Supplementary Note: Sequential Computational Mutation of a Minibinder Against a Putative Sigma-54 Modulation Protein

A phenylalanine on a β-strand, surrounded mostly by polar and charged side chains, is the most distinctive feature of the site studied here. It belongs to a putative sigma-54 modulation protein from Vibrio caribbeanicus. The binder is an 80-residue minibinder that meets the target through two helices. Nothing described here was made or assayed; the structures and the binding effects alike are computed predictions.

Target sequence: MKINITGKNIEVTSAIRTHIESKFKKLEKWQADIISCQTSFCEEPNKQKKFEAIITVPKGQLFASAVNDDLYIAVNEVEQKLERQLNKLRHKPEARRTDKPELFEETE

Starting design: SGLSEDEQRPYEYLQRMAPTLEENIRNLKRRIRRFERRFPGGDGSRSEMRYYRMLKRNYREAKAHLVEVRAQIAGYDALL

Computed backbone of the complex, before any changes:
């Protein structure tokens, strides 16, 4: 899985890259059909860290974000939010051909 | 017509990412050129050359990332 990583005004170091890659590899255990993953992080005012991600799957794109004092915790929270969304797609019942938008289920 | 909420959130995120990537690419290119002027023979210390390789990797990946972001934005634009 290709994982794109962007920092706004923050260097993408080996340590940050390794952590993001490690956490997002866990998503592949849930869903082998992940086409791509795009992530970004920035420092907010008050030293909060914001982490955001989009994953692309055959059915569309899923988005999640989190803010935390610790960037590593924010990454974990986003991975968990995406995992829940992926799990919901996998357990979609027989009505999966409805026009309801199941691709972007967000919880803050 | 227009975008659903599930389409709007990724679209807005991608729209923010494009200018961020453009700025990052400009900054990385400037820093790479400055490093190359300082070490034209590639004769920095081991740690200096490691930092240089990180800059070049980040630059290459940011450019590839921007191409993907622009393609995805264009896909959403076609839905409007």
């Amino acid at each position: 899985m290709k994982i794109n990583i962007t920092g706004k005004n923050i260097e993408v170091t080996s340590a940050i890259r390794t952590h993001i890659e490690s956490k997002f590899k866990k998503l592949e255990k849930w869903q082998a059909d992940i086409i791509s993953c795009q992530t970004s992080f920035c420092e907010e005012p008050n030293k909060q860290k914001k982490f955001e991600a989009i994953i692309t799957v055959p059915k569309g794109q899923l988005f999640a974000s989190a803010v935390n004092d610790d960037l590593y915790i924010a990454v974990n929270e986003v991975e968990q939010k995406l995992e829940r969304q992926l799990n919901k797609l996998r357990h979609k019942p027989e009505a999966r051909r409805t026009d309801k938008p199941e691709l972007f289920e967000e919880t803050e | 017509s227009g975008l659903s909420e599930d389409e709007q959130r990724p679209y807005e995120y991608l729209q923010r990412m494009a200018p961020t990537l453009e700025e990052n690419i400009r900054n990385l290119k400037r820093r790479i050129r400055r490093f190359e002027r300082r070490f034209p023979g590639g004769d920095g210390s081991r740690s200096e050359m490691r930092y240089y390789r990180m800059l070049k990797r980040n630059y290459r990946e940011a450019k590839a990332h921007l191409v993907e972001v622009r393609a995805q934005i264009a896909g959403y634009d076609a839905l409007l």

The phenylalanine is target F63. Target I54 adds a second greasy surface nearby, while Q38, S40 and Q61 offer hydrogen-bonding groups and K50 and E52 carry opposite charges. A neighbouring strand contributes N4 to G7, and a target helix presents R17 and E21. In the starting design, binder helix 1 covered F63, I54 and S40, and binder helix 2 ran past R17, N4 and Q38. Each trial below was compared with the running best, and its mutations were carried forward only if they were predicted to improve on it.

1. Trial 1 combined D6E on helix 1 with L55F and H65K on helix 2. The set was predicted to be strongly harmful, and the starting design remained the running best. Before the change, D6 had no steady target contact and L55 only grazed E11, but H65 packed against N4 and Q38 and hydrogen-bonded to T6. The variant could not be placed reliably on the target, so its new contacts are unknown and no single mutation can be blamed.

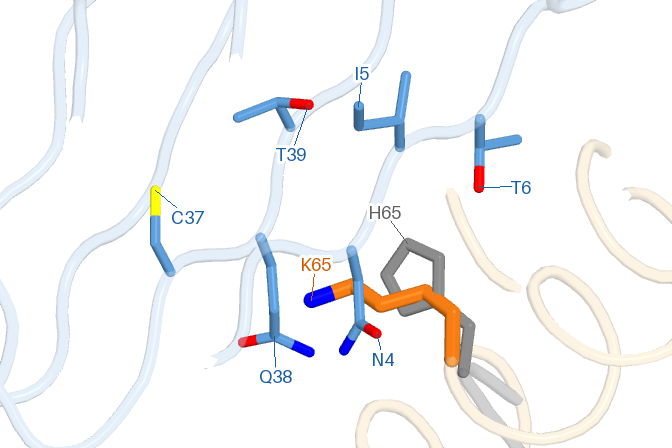
H65K, with the old side chain in gray, the new one in orange and target residues including N4, T6 and Q38 in blue; the variant is laid onto the earlier design's pose. Each close-up shows one of several predicted models, with close polar atoms joined by dashes; the description keeps to bonds found in a majority of the models.

2. Trial 2 joined N24L on helix 1 to H65F on helix 2. Together they were predicted to be neutral, and neither was kept. N24 had hydrogen-bonded to the backbone of G7, and H65 had contacted N4, Q38 and T6. In the variant the binder sat differently on the target: L24 lay against Q61 and F63, and F65 against S40, E52 and F63. One possible reading is that new greasy contacts made up for the lost polar ones, but the shift prevents a residue-by-residue comparison.

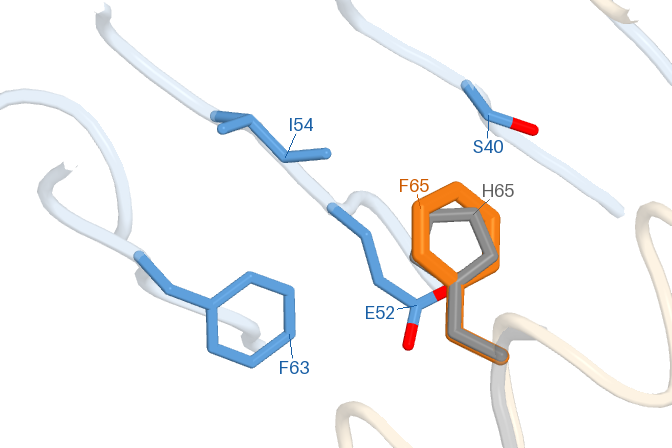
H65F beside target residues S40, E52, I54 and F63, with the old binder laid onto the new pose.

3. Trial 3 brought together S4P, in the loop before helix 1, and R57K and E61H on helix 2. The combination was predicted to be harmful and was set aside. Residue 4 touched nothing steadily before or after. K57 kept a positive charge close to target R17 but lost the packing R57 had made there. E61 had formed a salt bridge with R17, which H61 replaced with a hydrogen bond and packing. Losing the negative charge opposite R17 probably hurt, though the mutations were not separated.

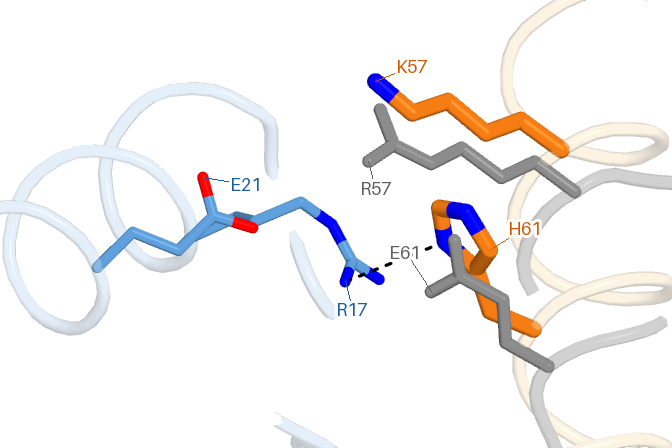
R57K and E61H near target residues R17 and E21.

4. Trial 4 changed adjacent helix 1 residues with Y13A and L14Y, and added Q72E on helix 2. This trio was predicted to be beneficial and became the running best. Y13 had hydrogen-bonded to S40 and packed on S40, E52, I54 and F63; A13 kept only the I54 and F63 contacts. L14 had touched I54 alone, whereas Y14 packed on Q38, I54 and Q61 and hydrogen-bonded to Q61. E72 kept the bond to Q61 but lost the one to Q38. Tyrosine, both aromatic and polar, plausibly suited this mixed surface at position 14, but the gain belongs to the set.

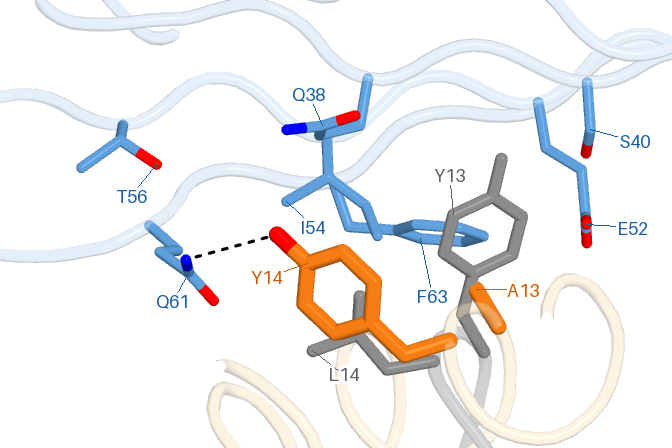
Y13A and L14Y among target residues Q38, S40, E52, I54, Q61 and F63.

5. Trial 5 made one mutation, E72T on helix 2, which was predicted to be deleterious. E72 had hydrogen-bonded to target Q61, and T72 made no steady target contact. The shorter side chain probably could not reach. Other contacts weakened as well: A13 no longer packed on F63, Y14 no longer packed on Q61, and N24 lost its hydrogen bond to T6. The running best kept E72.

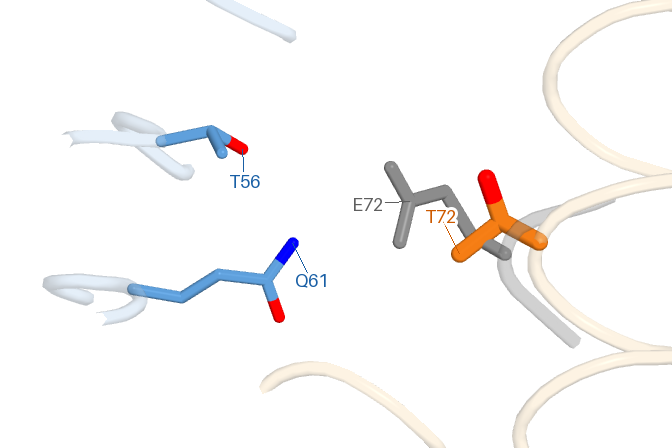
E72T near target residues T56 and Q61.

6. Trial 6 paired P10Y, near the start of helix 1, with E72Q, which restored the original residue on helix 2. The pair was predicted to be strongly deleterious and was not adopted. P10 had packed on I54. Y10 instead hydrogen-bonded to the backbone of Q61 and packed on Q61, L62 and F63, while Q72 preserved the bond to Q61. The variant thus appeared to gain contacts at position 10, and the contacts do not explain so large a loss.

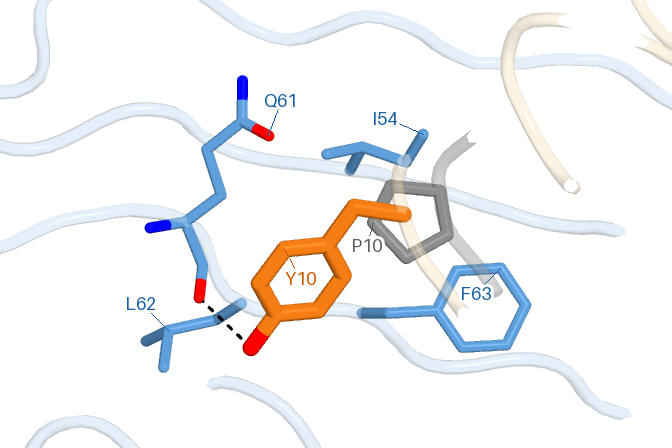
P10Y against target residues I54, Q61, L62 and F63.

7. Trial 7 tested R57Y on helix 2, and the mutation was predicted to be harmless. It brought no improvement, so R57 stayed. R57 had packed on target R17 despite their matching positive charges; Y57 only brushed against R17, and neighbouring E61 lost its salt bridge with the same residue. Removing the like charge may have offset those losses.

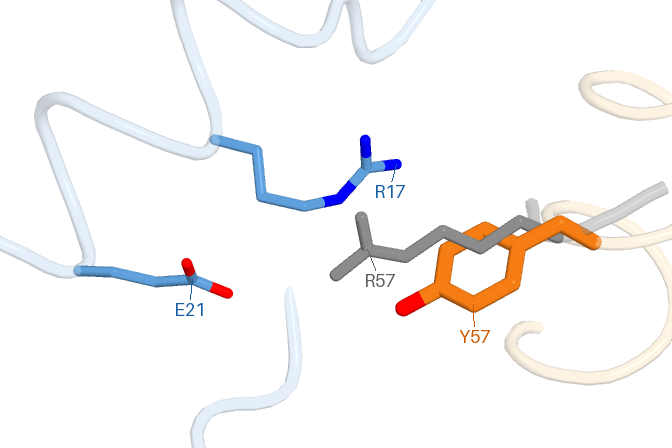
R57Y facing target residues R17 and E21.

8. Trial 8 consisted of R9M on helix 1, a single mutation predicted to be strongly harmful. R9 had packed on target F63, the aromatic centre of the site. With M9 the complex could not be modelled with confidence, so there is no new contact to weigh. Methionine is also greasy and flexible, and the old contact alone does not reveal why arginine mattered so much. R9 was retained.

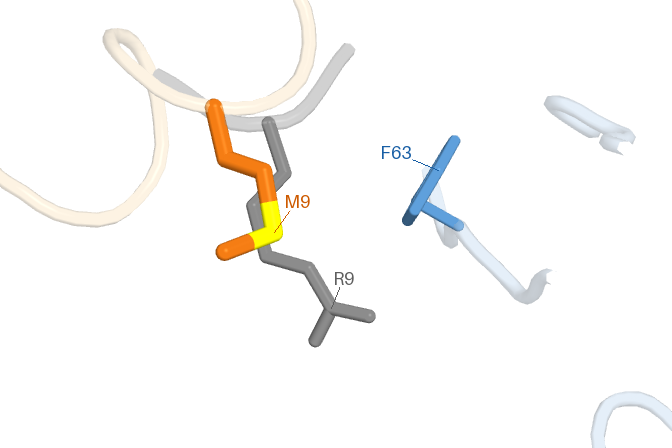
R9M beside target residue F63, with the variant laid onto the earlier design's pose.

9. Trial 9 coupled T20E on helix 1 with M54S on helix 2, and was predicted to be strongly deleterious. E20 stayed against target K8, as T20 had been, and no salt bridge appeared despite the opposite charges. M54 had packed on E11, but S54 made no steady contact, as might be expected of a much smaller side chain. That loss may have contributed, although it seems modest beside the size of the predicted effect. The running best was unchanged.

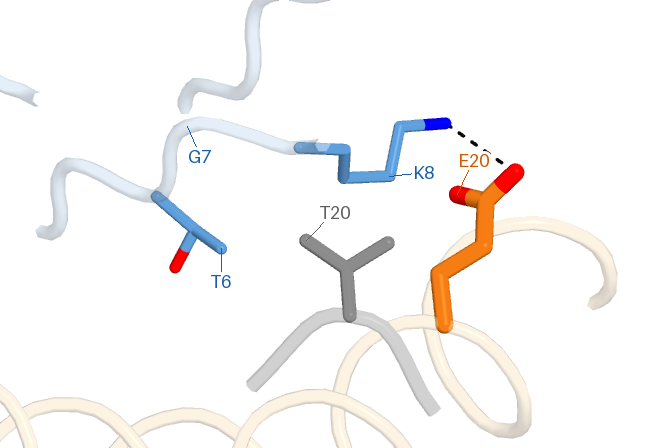
T20E near target residues T6, G7 and K8.

10. Trial 10 merged R9I and T20Q on helix 1 with H65T on helix 2. The result was predicted to be strongly harmful, and all three mutations were dropped. In the running best, R9 covered F63, T20 sat against K8, and H65 packed on N4 and T6 while hydrogen-bonding to Q38. The variant had no dependable placement, so its contacts cannot be compared. R9 had now been replaced twice with a poor outcome, but here it had company.

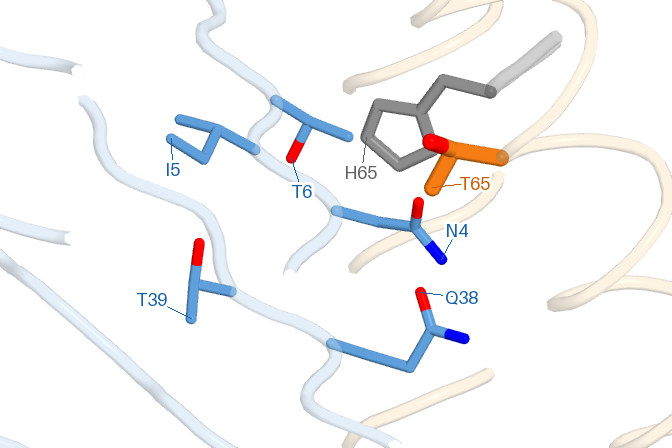
H65T among target residues N4, I5, T6, Q38 and T39.

11. Trial 11 put N24H on helix 1 together with E68D on helix 2, a pair predicted to be strongly deleterious. N24 had hydrogen-bonded to T6 and to the backbone of G7. E68 had formed a salt bridge with K2 and hydrogen bonds to N4 and Q38. No trustworthy complex emerged for the variant, which leaves open whether the larger H24, the shorter D68 or both caused the trouble. Neither was carried forward.

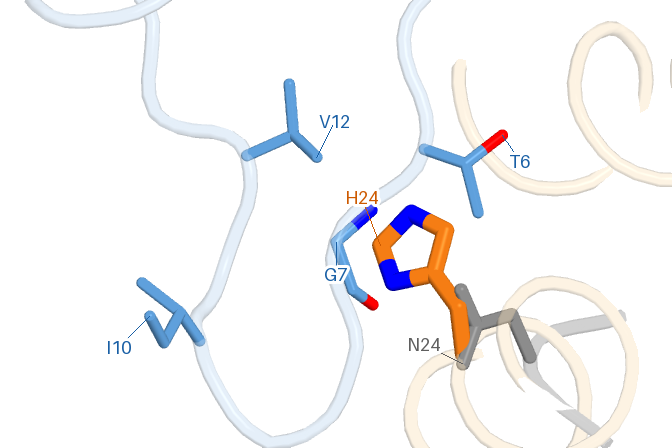
N24H near target residues T6, G7, I10 and V12.

12. Trial 12 set A13V on helix 1 alongside N58G on helix 2. The two were predicted to be strongly harmful together and were discarded. V13 kept the contacts A13 had made with I54 and F63. N58 had hydrogen-bonded to R17 and to the backbone of V12; G58, having no side chain to offer, lost both bonds. That loss is a likely contributor, but N24 also gave up its bond to T6, and the mutations were never tested apart.

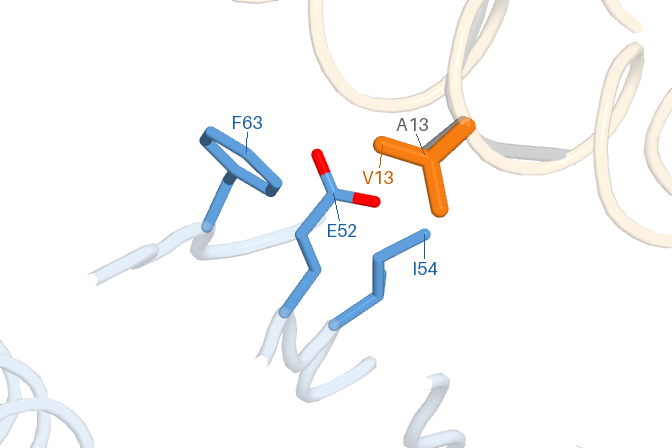
A13V against target residues E52, I54 and F63.

13. Trial 13 comprised Y14N on helix 1 plus N58D and E61R on helix 2, and was predicted to be harmful. Y14 had packed on Q38, I54 and Q61 and bonded to Q61, while N14 only grazed Q38 and I54. D58 lost N58's hydrogen bonds to R17 and the V12 backbone. R61 put a positive charge beside R17 where E61 had made a salt bridge, a change likely to be unfavourable. The blame cannot be divided, and the running best stood.

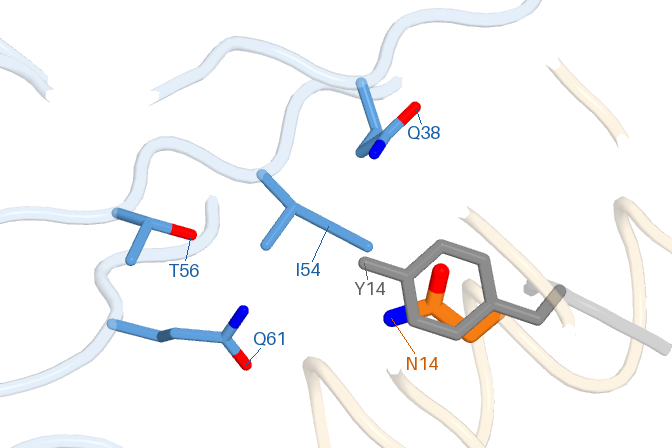
Y14N near target residues Q38, I54, T56 and Q61.

14. Trial 14 examined A13Y alone, returning the starting design's tyrosine to helix 1, now beside Y14. It was predicted to be strongly deleterious. A13 had rested on I54 and F63, and the variant gave no reliable complex from which to read new contacts. Two bulky neighbours may have been too much for this part of the surface, though that remains an inference. A13 was kept.

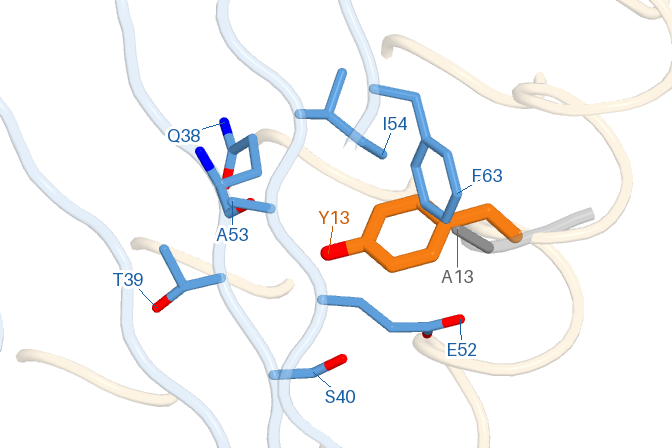
A13Y with target residues Q38, S40, E52, I54 and F63, the variant laid onto the earlier design's pose.

15. Trial 15 replaced Y14M and M17Q on helix 1 and E72L on helix 2. The trio was predicted to be strongly harmful and went no further. Y14 had packed on Q38, I54 and Q61 and bonded to Q61, M17 had packed on Q38, T39 and S40, and E72 had also bonded to Q61. Both polar links to Q61 were put at risk, since neither methionine nor leucine readily replaces them. The variant could not be placed securely, however, so the cause stays unresolved.

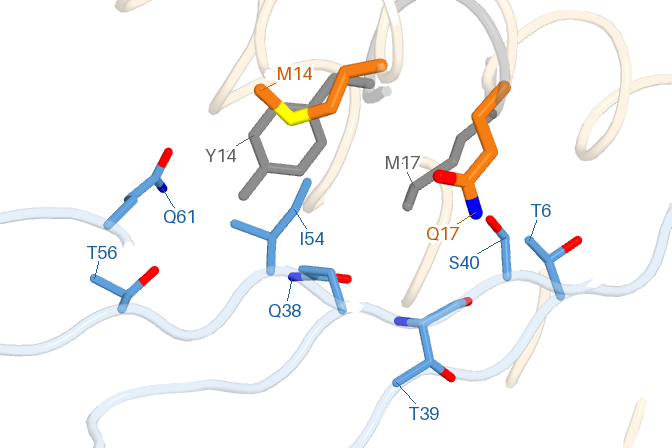
Y14M and M17Q among target residues T6, Q38, S40, I54 and Q61, with the variant laid onto the earlier design's pose.

16. Trial 16 introduced P10I on helix 1, a lone mutation predicted to be beneficial, and I10 joined the running best. P10 had packed only on I54; I10 reached I54, Q61 and F63. In exchange, A13 lost its contact with I54 and Y14 its packing on Q61. Isoleucine's greasy side chain probably suited I54 and F63 better than proline did.

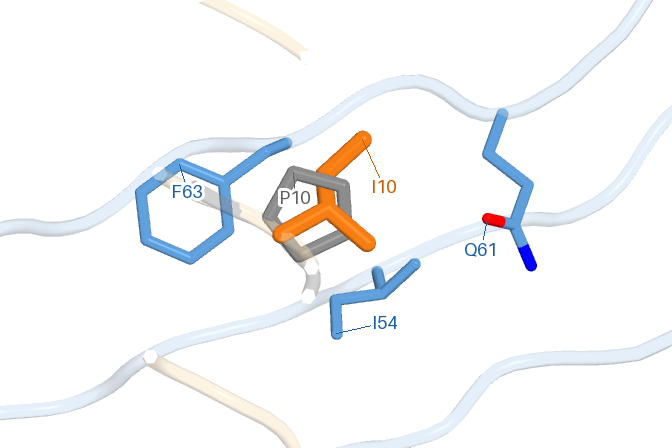
P10I against target residues I54, Q61 and F63.

17. Trial 17 revisited helix 1 with N24L, this time alone, and the mutation was predicted to be strongly harmful. N24 had hydrogen-bonded to T6 and to the G7 backbone, whereas L24 barely met G7. A greasy side chain cannot replace those polar bonds, which probably explains much of the loss. The neutral result for L24 in trial 2 came with H65F and a different placement, so the two cases are not equivalent. N24 remained.

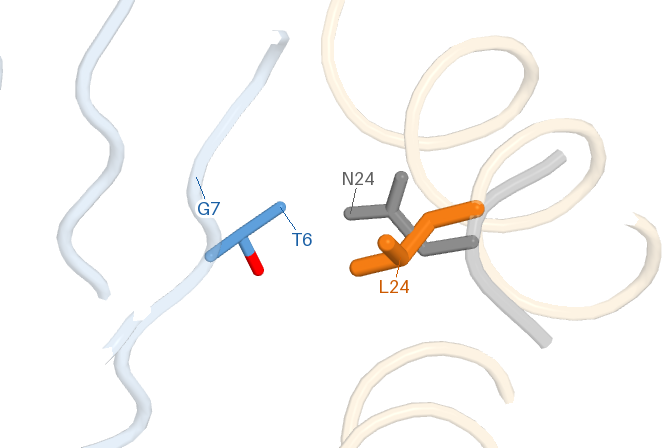
N24L near target residues T6 and G7.

18. Trial 18 altered helix 2 with H65F and E68I. The pair was predicted to be helpful, and both mutations entered the running best. H65 had packed on N4 and T6 and bonded to Q38; F65 packed on N4, I5, T6 and Q38. E68 gave up its salt bridge with K2 and its bonds to N4 and Q38, and I68 packed on Q38 instead. Broader nonpolar contact probably outweighed the lost polar links, but the two contributions were not isolated.

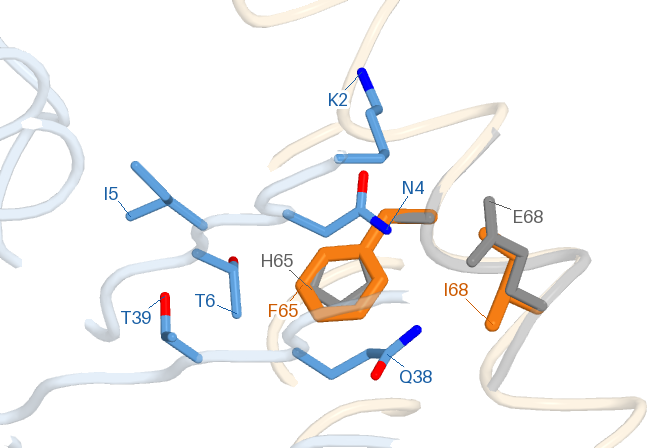
H65F and E68I among target residues K2, N4, I5, T6 and Q38.

19. Trial 19 exchanged the helix 1 tyrosine through Y14H, which was predicted to be neutral. Y14 had packed on Q38 and I54 and bonded to Q61. H14 still packed on I54 but bonded to Q38 instead, and E61 gained a salt bridge with K2. Histidine, also aromatic and polar, seemingly offered a comparable balance. With no predicted gain, Y14 was retained.

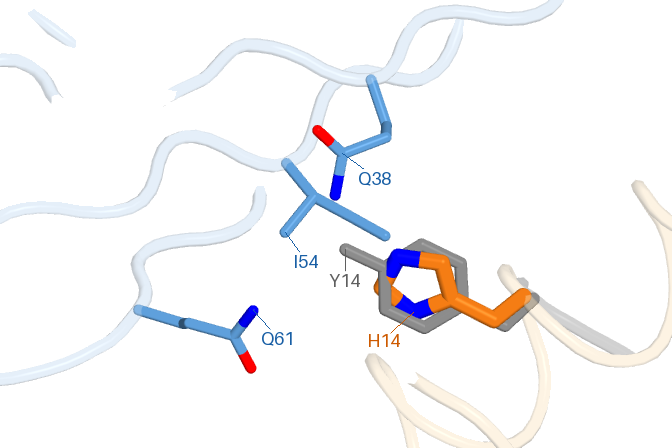
Y14H near target residues Q38, I54 and Q61.

The overall best was therefore the running best from trial 18, which carried P10I/Y13A/L14Y/H65F/E68I/Q72E relative to the start. Its combined changes were predicted to be strongly beneficial.

Final design: SGLSEDEQRIYEAYQRMAPTLEENIRNLKRRIRRFERRFPGGDGSRSEMRYYRMLKRNYREAKAFLVIVRAEIAGYDALL

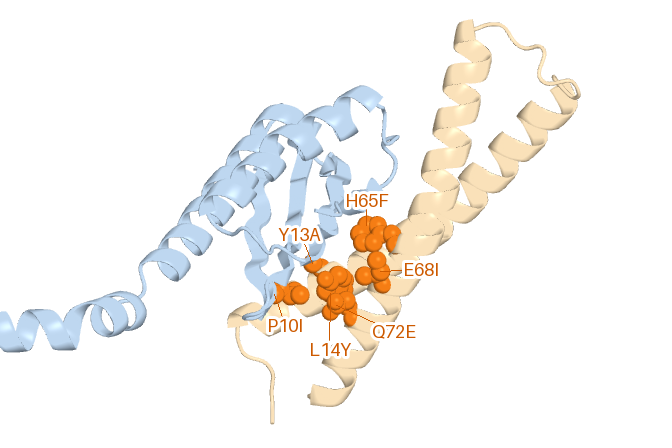
The whole final complex, with the target in pale blue, the binder in pale orange and the side chains that differ from the start as orange spheres.

Taken together, the predictions favor a binder that covers the greasy patches while keeping selected polar links. Around F63 and I54, they favor R9, isoleucine at position 10 and a small alanine at 13; tyrosine at 13 fared badly once Y14 was present. Position 14 favors an aromatic side chain that can also hydrogen-bond, with tyrosine and histidine predicted to be equivalent. At 72, a side chain long enough to bond to Q61 is preferable to threonine.

Near T6 and G7, N24 is best left alone, since leucine by itself was strongly harmful. Along N4 to T6 and Q38, phenylalanine at 65 with isoleucine at 68 is favored as a pair. Beside R17, the predictions support keeping N58 and an acidic residue at 61, although the evidence comes from combined mutations; position 57 tolerated tyrosine. M54 against E11 also merits caution, having been replaced only alongside T20E. The main things to avoid are crowding position 13, removing the polar side chain at 24 and placing a positive charge at 61, the last with less certainty.